Interviewer: What is the target, and where does the binder sit on it?

Designer: The target is the flagellar protein FliJ from Derxia. The site is a helical surface where aromatic and aliphatic side chains lie among charged ones, and the binder is a 63-residue minibinder. Every structure and every effect on binding described here is predicted by computation, not measured.

Interviewer: The target sequence is: MAQSRMTGIPNAAAFSHLIERAADERDNAARALANASLLRDDSRNKVEMLETYRRDYLQRMRDGMERVDGPGALAQFGAFVAKLEGAIKQQTEDYAFREQVVAKARAIVLEAERKLRSLETYVARKEAIADLKAARRESKLNDEFAQRIAMTRLAAAGDHA

The starting binder is: MTEEELRAAYEEAAEELREKLEEFLEDPSADSDFEGYTRLEAEMMLKILDEFSPEEAYQIFFA

Co-folded model of the target and the binder:
């Protein structure tokens, strides 16, 4: 690989490094979002499980005691119902916290994606402009060469005439 | 106590509790409660031990 060619395009190497770093940051942000989402889903499942346990406990208590008058009895149920209700409250607050963590992680992913796209777009535009300029220079040189050949042939033909 | 030592203590305590709950529930002749918990409550405690980490389960039971 010729060293002079590499030193002639120093900005390309720098931008390739920046794009690679931005892609790594996007991938890290995506993993953090996935992890936060799993923890949020786990917290939601725990809320639902605790609510199911509370409902099942109350129903089995009623069936076993043959009670027909239930609504005022919640405050008079044993300490265990209070434990389940406290756990539900705590887990519901945890779920709300996890929802906020997910929102923050999503915003970070979106910013990382925007930065990566901006860098990629910039590099692609610079390369397209450079390719266009190279094509114009090649076309101009080809036209100049053909004109020289034509003028040489005309001069030669005029000498015979 | 370090965080790792505390976690291990909760794990050991939860396994011992699970074993005691399972032993209690397998004996249909027991009329007494399990350490102040009814048979129904013991059943719910075992379900909670299945689905929650040892530390979370203990906070539910004993916090």
């Amino acid at each position: 690989m010729a060293q002079s060619r590499m030193t002639g395009i120093p900005n390309a190497a720098a931008f390739s490094h920046l794009i690679e770093r931005a892609a790594d940051e996007r991938d890290n942000a995506a993993r953090a979002l996935a992890n936060a989402s799993l923890l949020r889903d786990d917290s939601r499942n725990k809320v639902e499980m605790l609510e199911t346990y509370r409902r099942d406990y109350l129903q089995r208590m009623r069936d076993g005691m043959e009670r027909v008058d239930g609504p005022g009895a919640l405050a008079q149920f044993g300490a265990f119902v209070a434990k389940l209700e406290g756990a539900i409250k705590q887990q519901t607050e945890d779920y709300a916290f996890r929802e906020q963590v997910v929102a923050k992680a999503r915003a970070i992913v979106l910013e990382a994606e925007r930065k990566l796209r901006s860098l990629e777009t910039y590099v692609a535009r610079k390369e397209a402009i450079a390719d266009l300029k190279a094509a114009r220079r090649e076309s101009k040189l080809n036209d100049e060469f053909a004109q020289r050949i034509a003028m040489t042939r005309l001069a030669a033909a005029g000498d015979h005439a | 106590m370090t965080e790792e030592e505390l976690r291990a203590a909760y794990e050991e305590a939860a396994e011992e509790l699970r074993e005691k709950l399972e032993e209690f529930l397998e004996d249909p002749s027991a009329d007494s409660d399990f350490e102040g918990y009814t048979r129904l409550e013991a059943e719910m405690m075992l379900k909670i031990l299945d689905e929650f980490s040892p530390e979370e389960a203990y906070q539910i039971f004993f916090a």

How do they meet?

Designer: The binder's second helix lies across the target's Tyr53, Tyr57 and Phe80. The following loop and third helix reach target Lys46, Leu50, Lys83 and Ala87. Each design alters the best binder so far, the incumbent, and is compared with it.

Interviewer: What happens with p.Glu51Ala and p.Ile60Lys?

Designer: Binder Glu51 rests against target Met49, and Ile60 against target Ala87. The calculation is about indifferent, so the incumbent stays. Ala51 keeps the Met49 contact, while Lys60 lies against target Gln90 and hydrogen bonds to Gln91. Binder Tyr37 gains a hydrogen bond to target Lys83, and binder Phe61 meets target Leu50 and Ala87. These added contacts bring no clear advantage.

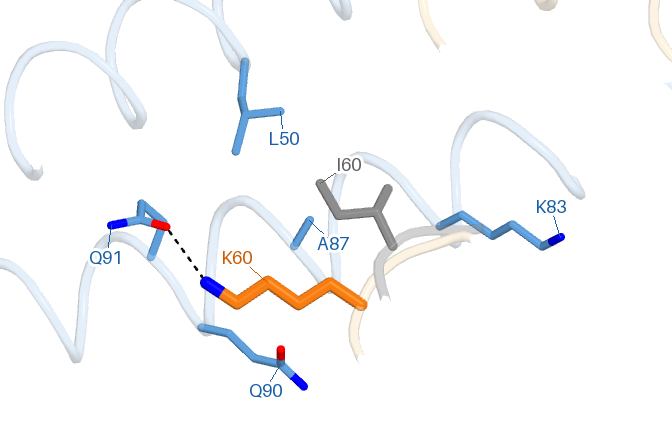
The p.Ile60Lys change, with the old side chain gray, the new one orange and target residues, including Ala87, Gln90 and Gln91, blue. In every panel, a dashed line is a polar contact in that particular model; the text counts only contacts that most of the models share.

Interviewer: And p.Leu40Ile with p.Phe52Glu?

Designer: Binder Leu40 touches target Tyr57, Arg60 and Met61, while Phe52, in the loop, touches target Lys46 and Leu50. The pair is strongly disfavored, and the binder cannot be placed reliably. A carboxylate probably suits Leu50 poorly, though either change could be responsible.

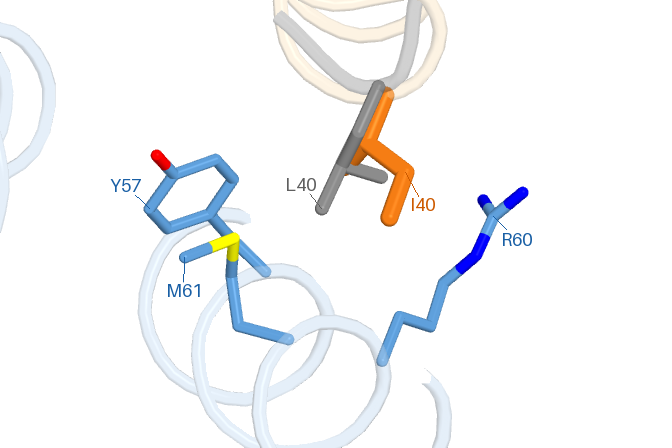
The p.Leu40Ile change laid onto the incumbent's pose, beside target Tyr57, Arg60 and Met61.

Interviewer: How about p.Glu43Phe and p.Lys47Arg?

Designer: Both are in the second helix. Glu43 forms a salt bridge with target Arg60. Lys47 lies on target Tyr53 and pairs with Asp56, close to the like charge of Arg60. The calculation heavily disfavors this design and gives no dependable arrangement. Removing an acid while keeping a positive charge near Arg60 may leave repulsion uncompensated.

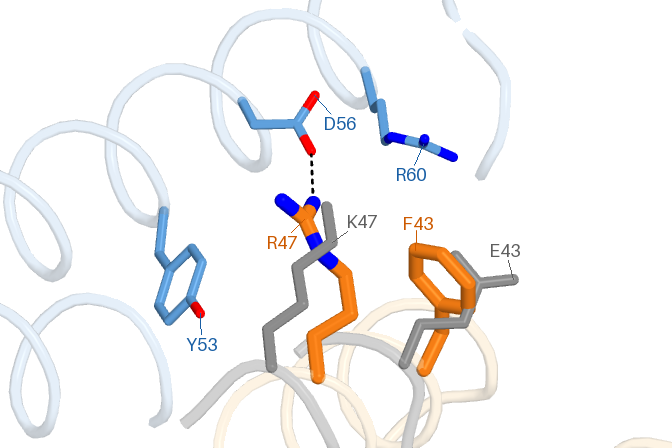
The p.Lys47Arg and p.Glu43Phe changes with target Tyr53, Asp56 and Arg60.

Interviewer: What of p.Lys47Ile with p.Phe52Asp?

Designer: These replace the lysine contacting target Tyr53 and Asp56, and the ring contacting target Lys46 and Leu50. The design is disfavored by a wide margin, with its placement uncertain. An acid again takes the place of a hydrophobic ring, a plausible cost, but isoleucine also cannot form the lysine's salt bridge.

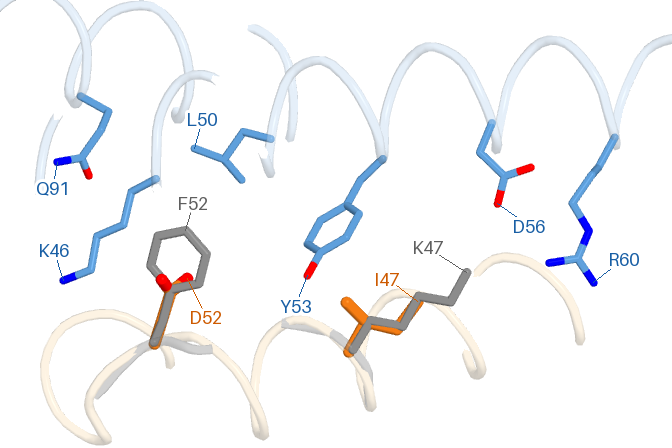
The p.Phe52Asp and p.Lys47Ile changes overlaid on the incumbent's pose, near target Lys46, Leu50, Tyr53 and Asp56.

Interviewer: What does p.Ala30Thr do?

Designer: Ala30 sits in a binder loop with no lasting target contact. The change is neither favored nor disfavored to speak of, and is not kept. Threonine makes no stable contact either, which probably explains the indifference.

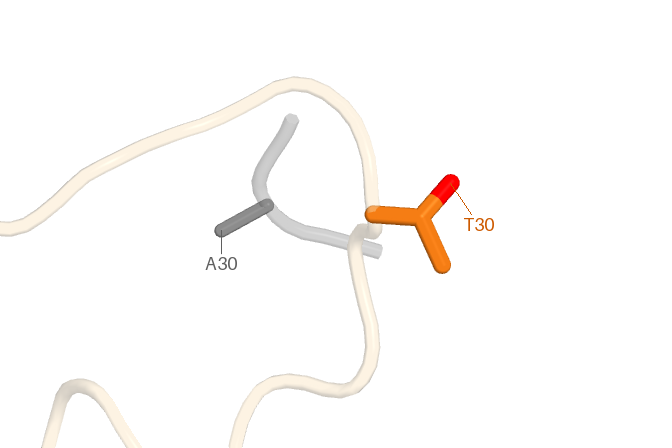
The p.Ala30Thr change, with the old binder laid onto the new pose and no target residue near enough to draw.

Interviewer: And p.Ile48Trp together with p.Glu51Arg?

Designer: Binder Ile48 leans on target Tyr53, and Glu51 on target Met49. This combination is strongly disfavored by the calculation, leaving no trustworthy contacts to read. Tryptophan may be too bulky beside Tyr53, although the charge reversal could contribute.

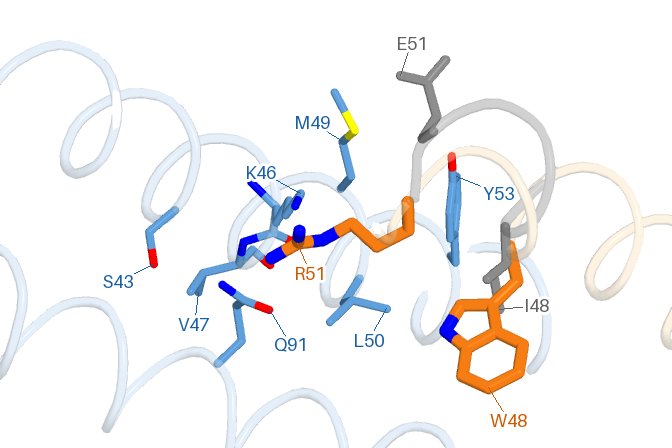
The p.Ile48Trp and p.Glu51Arg changes on the incumbent's pose, with target Lys46, Met49, Leu50 and Tyr53.

Interviewer: How do p.Lys47Tyr and p.Phe61Tyr fare?

Designer: Lys47 contacts target Tyr53 and Asp56, and Phe61, in the binder's third helix, has a backbone hydrogen bond with target Lys83. The calculation disfavors them sharply, and the complex is poorly defined. Tyrosine could in principle preserve a backbone bond, so the lost charge or the added bulk seems a likelier cause.

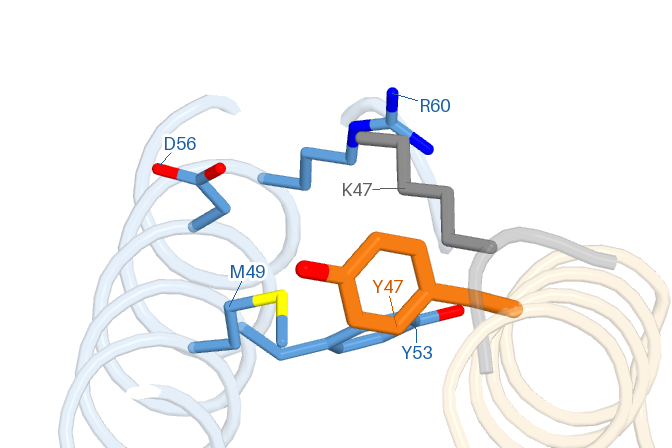
The p.Lys47Tyr change among target Met49, Tyr53, Asp56 and Arg60.

Interviewer: What about p.Ile60Thr and p.Phe61Leu?

Designer: These binder neighbors contact target Ala87 and Lys83, respectively. The design is disfavored, and its docking is uncertain. Both side chains shrink, so the third helix may offer too little hydrophobic surface to the target or to its own core.

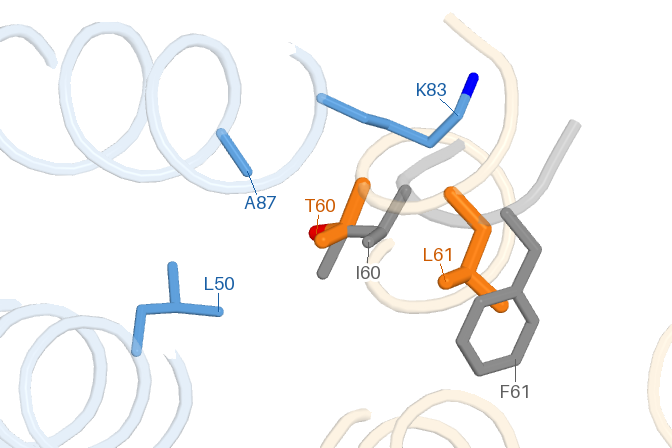
The p.Ile60Thr and p.Phe61Leu changes with target Leu50, Lys83 and Ala87.

Interviewer: And p.Glu43Tyr with p.Met44Arg?

Designer: Glu43 pairs with target Arg60, while binder Met44 sits centrally among target Tyr53, Asp56, Tyr57 and Phe80. The result is heavily disfavored, with no reliable placement. Burying a charge among those rings is probably costly, and the acid that pairs with Arg60 is removed at the same time.

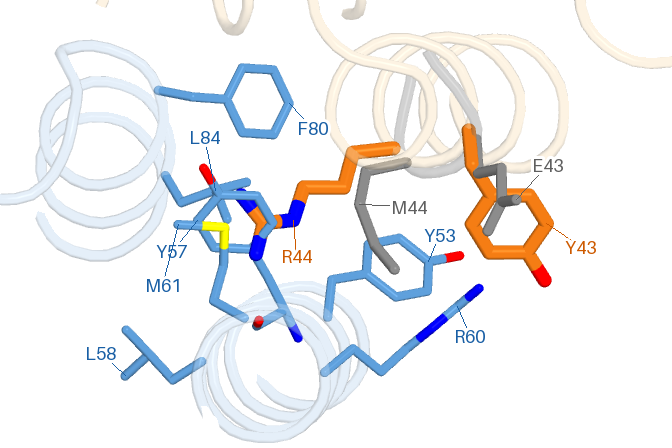
The p.Met44Arg and p.Glu43Tyr changes laid onto the incumbent's pose, near target Tyr53, Tyr57, Arg60 and Phe80.

Interviewer: What comes of p.Glu41Pro and p.Glu51Pro?

Designer: Binder Glu41 hydrogen bonds to target Tyr57 and lies against both it and Phe80; Glu51 touches target Met49. The calculation disfavors the pair and settles on no clear complex. Proline lacks the backbone hydrogen that helices use, so these changes may distort the second helix.

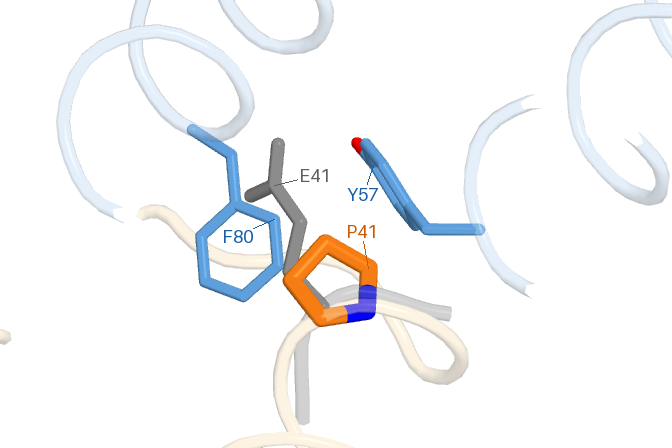
The p.Glu41Pro change beside target Tyr57 and Phe80.

Interviewer: And p.Met44Trp alone?

Designer: It replaces the methionine nestled among target Tyr53, Asp56, Tyr57 and Phe80. The change is disfavored, and the binder's position becomes doubtful. Being hydrophobic is apparently not enough here, and the rigid double ring is probably too large.

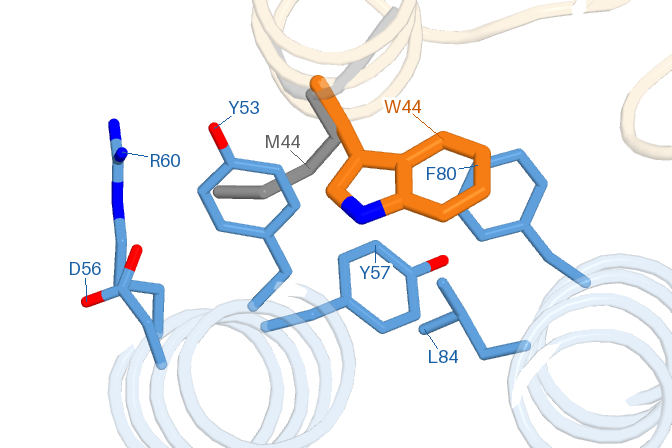
The p.Met44Trp change with target Tyr53, Tyr57, Phe80 and Leu84.

Interviewer: How does p.Glu41Phe with p.Glu51Lys compare?

Designer: The first glutamate contacts target Tyr57 and Phe80, the second target Met49. This design is far less favored than the incumbent, and its contacts cannot be assigned. Phenylalanine cannot supply the hydrogen bond to Tyr57, which may matter, but the lysine's effect is not separable.

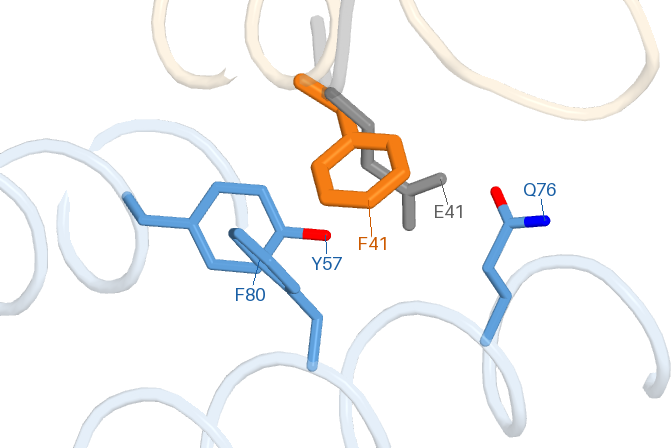
The p.Glu41Phe change near target Tyr57, Gln76 and Phe80.

Interviewer: What about p.Glu51Asn and p.Ser53Thr?

Designer: Glu51 rests on target Met49, and binder Ser53, in the loop, has no persistent target contact. The calculation favors this design, which becomes the incumbent. Asn51 keeps the Met49 contact and adds a hydrogen bond to target Tyr53, while binder Thr53 still has no stable partner. The new bond is a plausible reason, though neither change is tested alone.

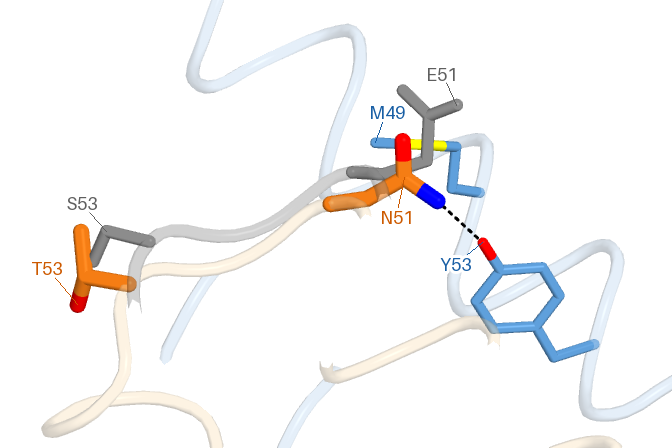
The p.Glu51Asn and p.Ser53Thr changes with target Met49 and Tyr53.

Interviewer: And p.Leu6Lys with p.Leu40Phe?

Designer: Leu6, in the binder's first helix, makes no regular target contact. Leu40 now touches target Tyr57, Arg60, Met61 and Glu66. The pair is favored, and both changes carry forward. Lys6 likewise has no steady partner, while Phe40 lies against target Asp56, Tyr57 and Arg60. Binder Glu43 loses its salt bridge to Arg60, but binder Lys47 is no longer close to that like charge. An aromatic ring may suit the flat tyrosine and arginine groups, although Lys6 could contribute indirectly.

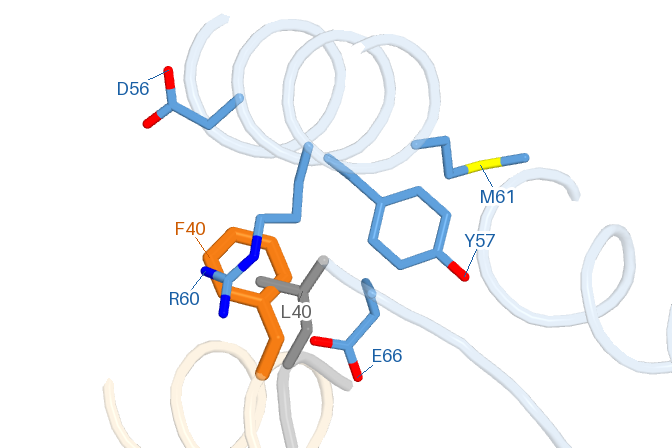
The p.Leu40Phe change with target Asp56, Tyr57, Arg60, Met61 and Glu66.

Interviewer: What happens with p.Phe52Met and p.Thr53Val?

Designer: In this incumbent, Phe52 covers target Lys46, Met49 and Leu50, and binder Thr53 only grazes Lys46. The design is strongly disfavored by the calculation. Met52 retains just Leu50, Val53 still brushes Lys46, and binder Ile48 gains a contact with Leu50. Losing the ring's broad coverage is a likely cost, consistent with the designs that put acids there, but each includes another change.

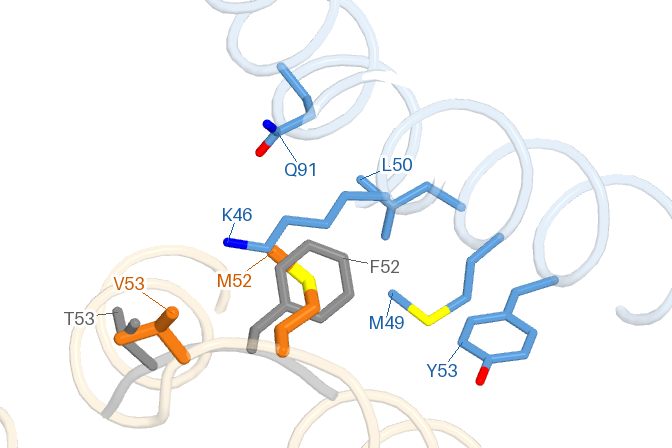
The p.Phe52Met and p.Thr53Val changes near target Lys46, Met49 and Leu50.

Interviewer: How about p.Glu41Tyr and p.Lys47Glu?

Designer: Glu41 hydrogen bonds to target Tyr57 and touches Phe80, while Lys47 now only rests on target Tyr53. The calculation disfavors this pair greatly, yielding no credible placement. Tyrosine may crowd the target's rings, and the new glutamate may be repelled by target Asp56.

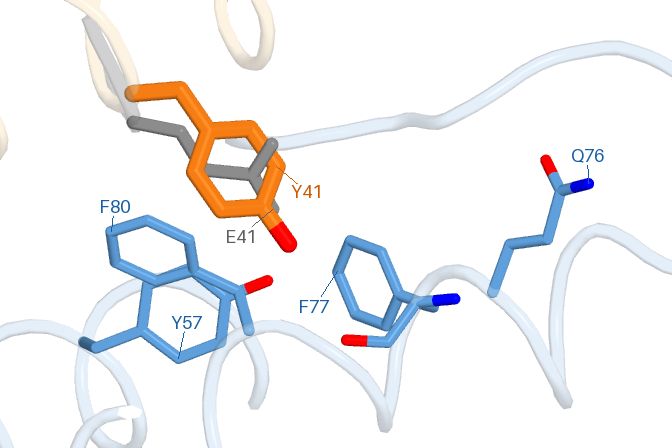
The p.Glu41Tyr change overlaid on the incumbent's pose, with target Tyr57, Gln76, Phe77 and Phe80.

Interviewer: And p.Met44Ile?

Designer: Met44 at this point contacts target Tyr53, Tyr57 and Phe80. The change is favored by the calculation and is kept. Ile44 touches the same three rings, so the contacts alone do not explain the gain. A compact, less flexible hydrophobic side chain may fit more readily, without tryptophan's bulk or arginine's charge.

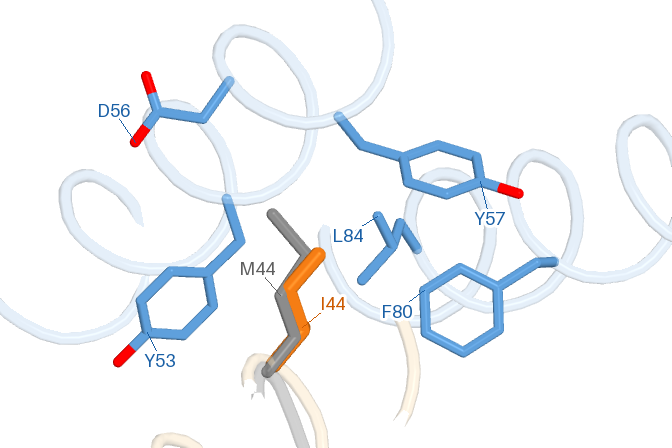
The p.Met44Ile change among target Tyr53, Asp56, Tyr57, Phe80 and Leu84.

Interviewer: Which design stands best overall?

Designer: The one carrying p.Leu6Lys, p.Leu40Phe, p.Met44Ile, p.Glu51Asn and p.Ser53Thr. It is strongly favored over the start, and its interface is predicted with confidence.

Its sequence is: MTEEEKRAAYEEAAEELREKLEEFLEDPSADSDFEGYTRFEAEIMLKILDNFTPEEAYQIFFA

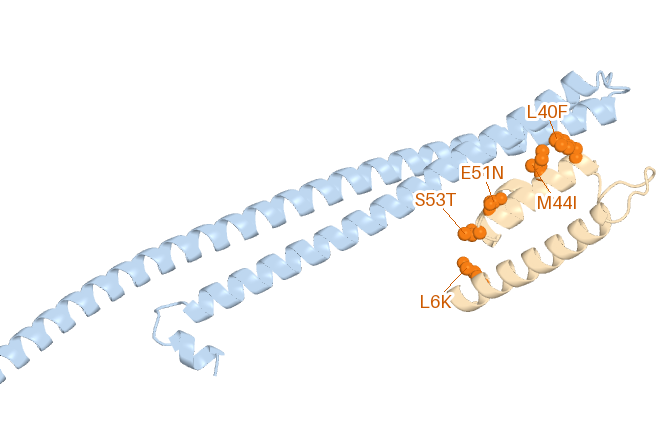
The whole final complex, with the target pale blue, the binder pale orange and side chains that differ from the start as orange spheres.

Interviewer: So what does this target want from a binder?

Designer: The predictions favor a helix that fits closely against target Tyr53, Tyr57 and Phe80. The clearest evidence is at binder position 44, where single changes put isoleucine above methionine and tryptophan below it. Binder Tyr37, Met45 and Ile48 extend that packing, and an aromatic Phe40 meets target Tyr57 and Arg60.

Polar binder residues complete the preferred interface. Glu41 hydrogen bonds to target Tyr57 and Gln76, a neutral Asn51 bonds to target Tyr53, and Lys47 lays its long chain on that same ring. Farther along, binder Phe52 covers target Lys46 and Leu50, Glu56 pairs with target Lys46, and Ile60 and Phe61 meet target Ala87 and Lys83.

The predictions disfavor designs with charge or great bulk at binder position 44, tryptophan at 48, prolines in the second helix, smaller residues at both 60 and 61, or replacements for Glu41, Lys47 or Phe52. Most of those warnings come from paired changes, so they apply more firmly to the combinations than to any one residue.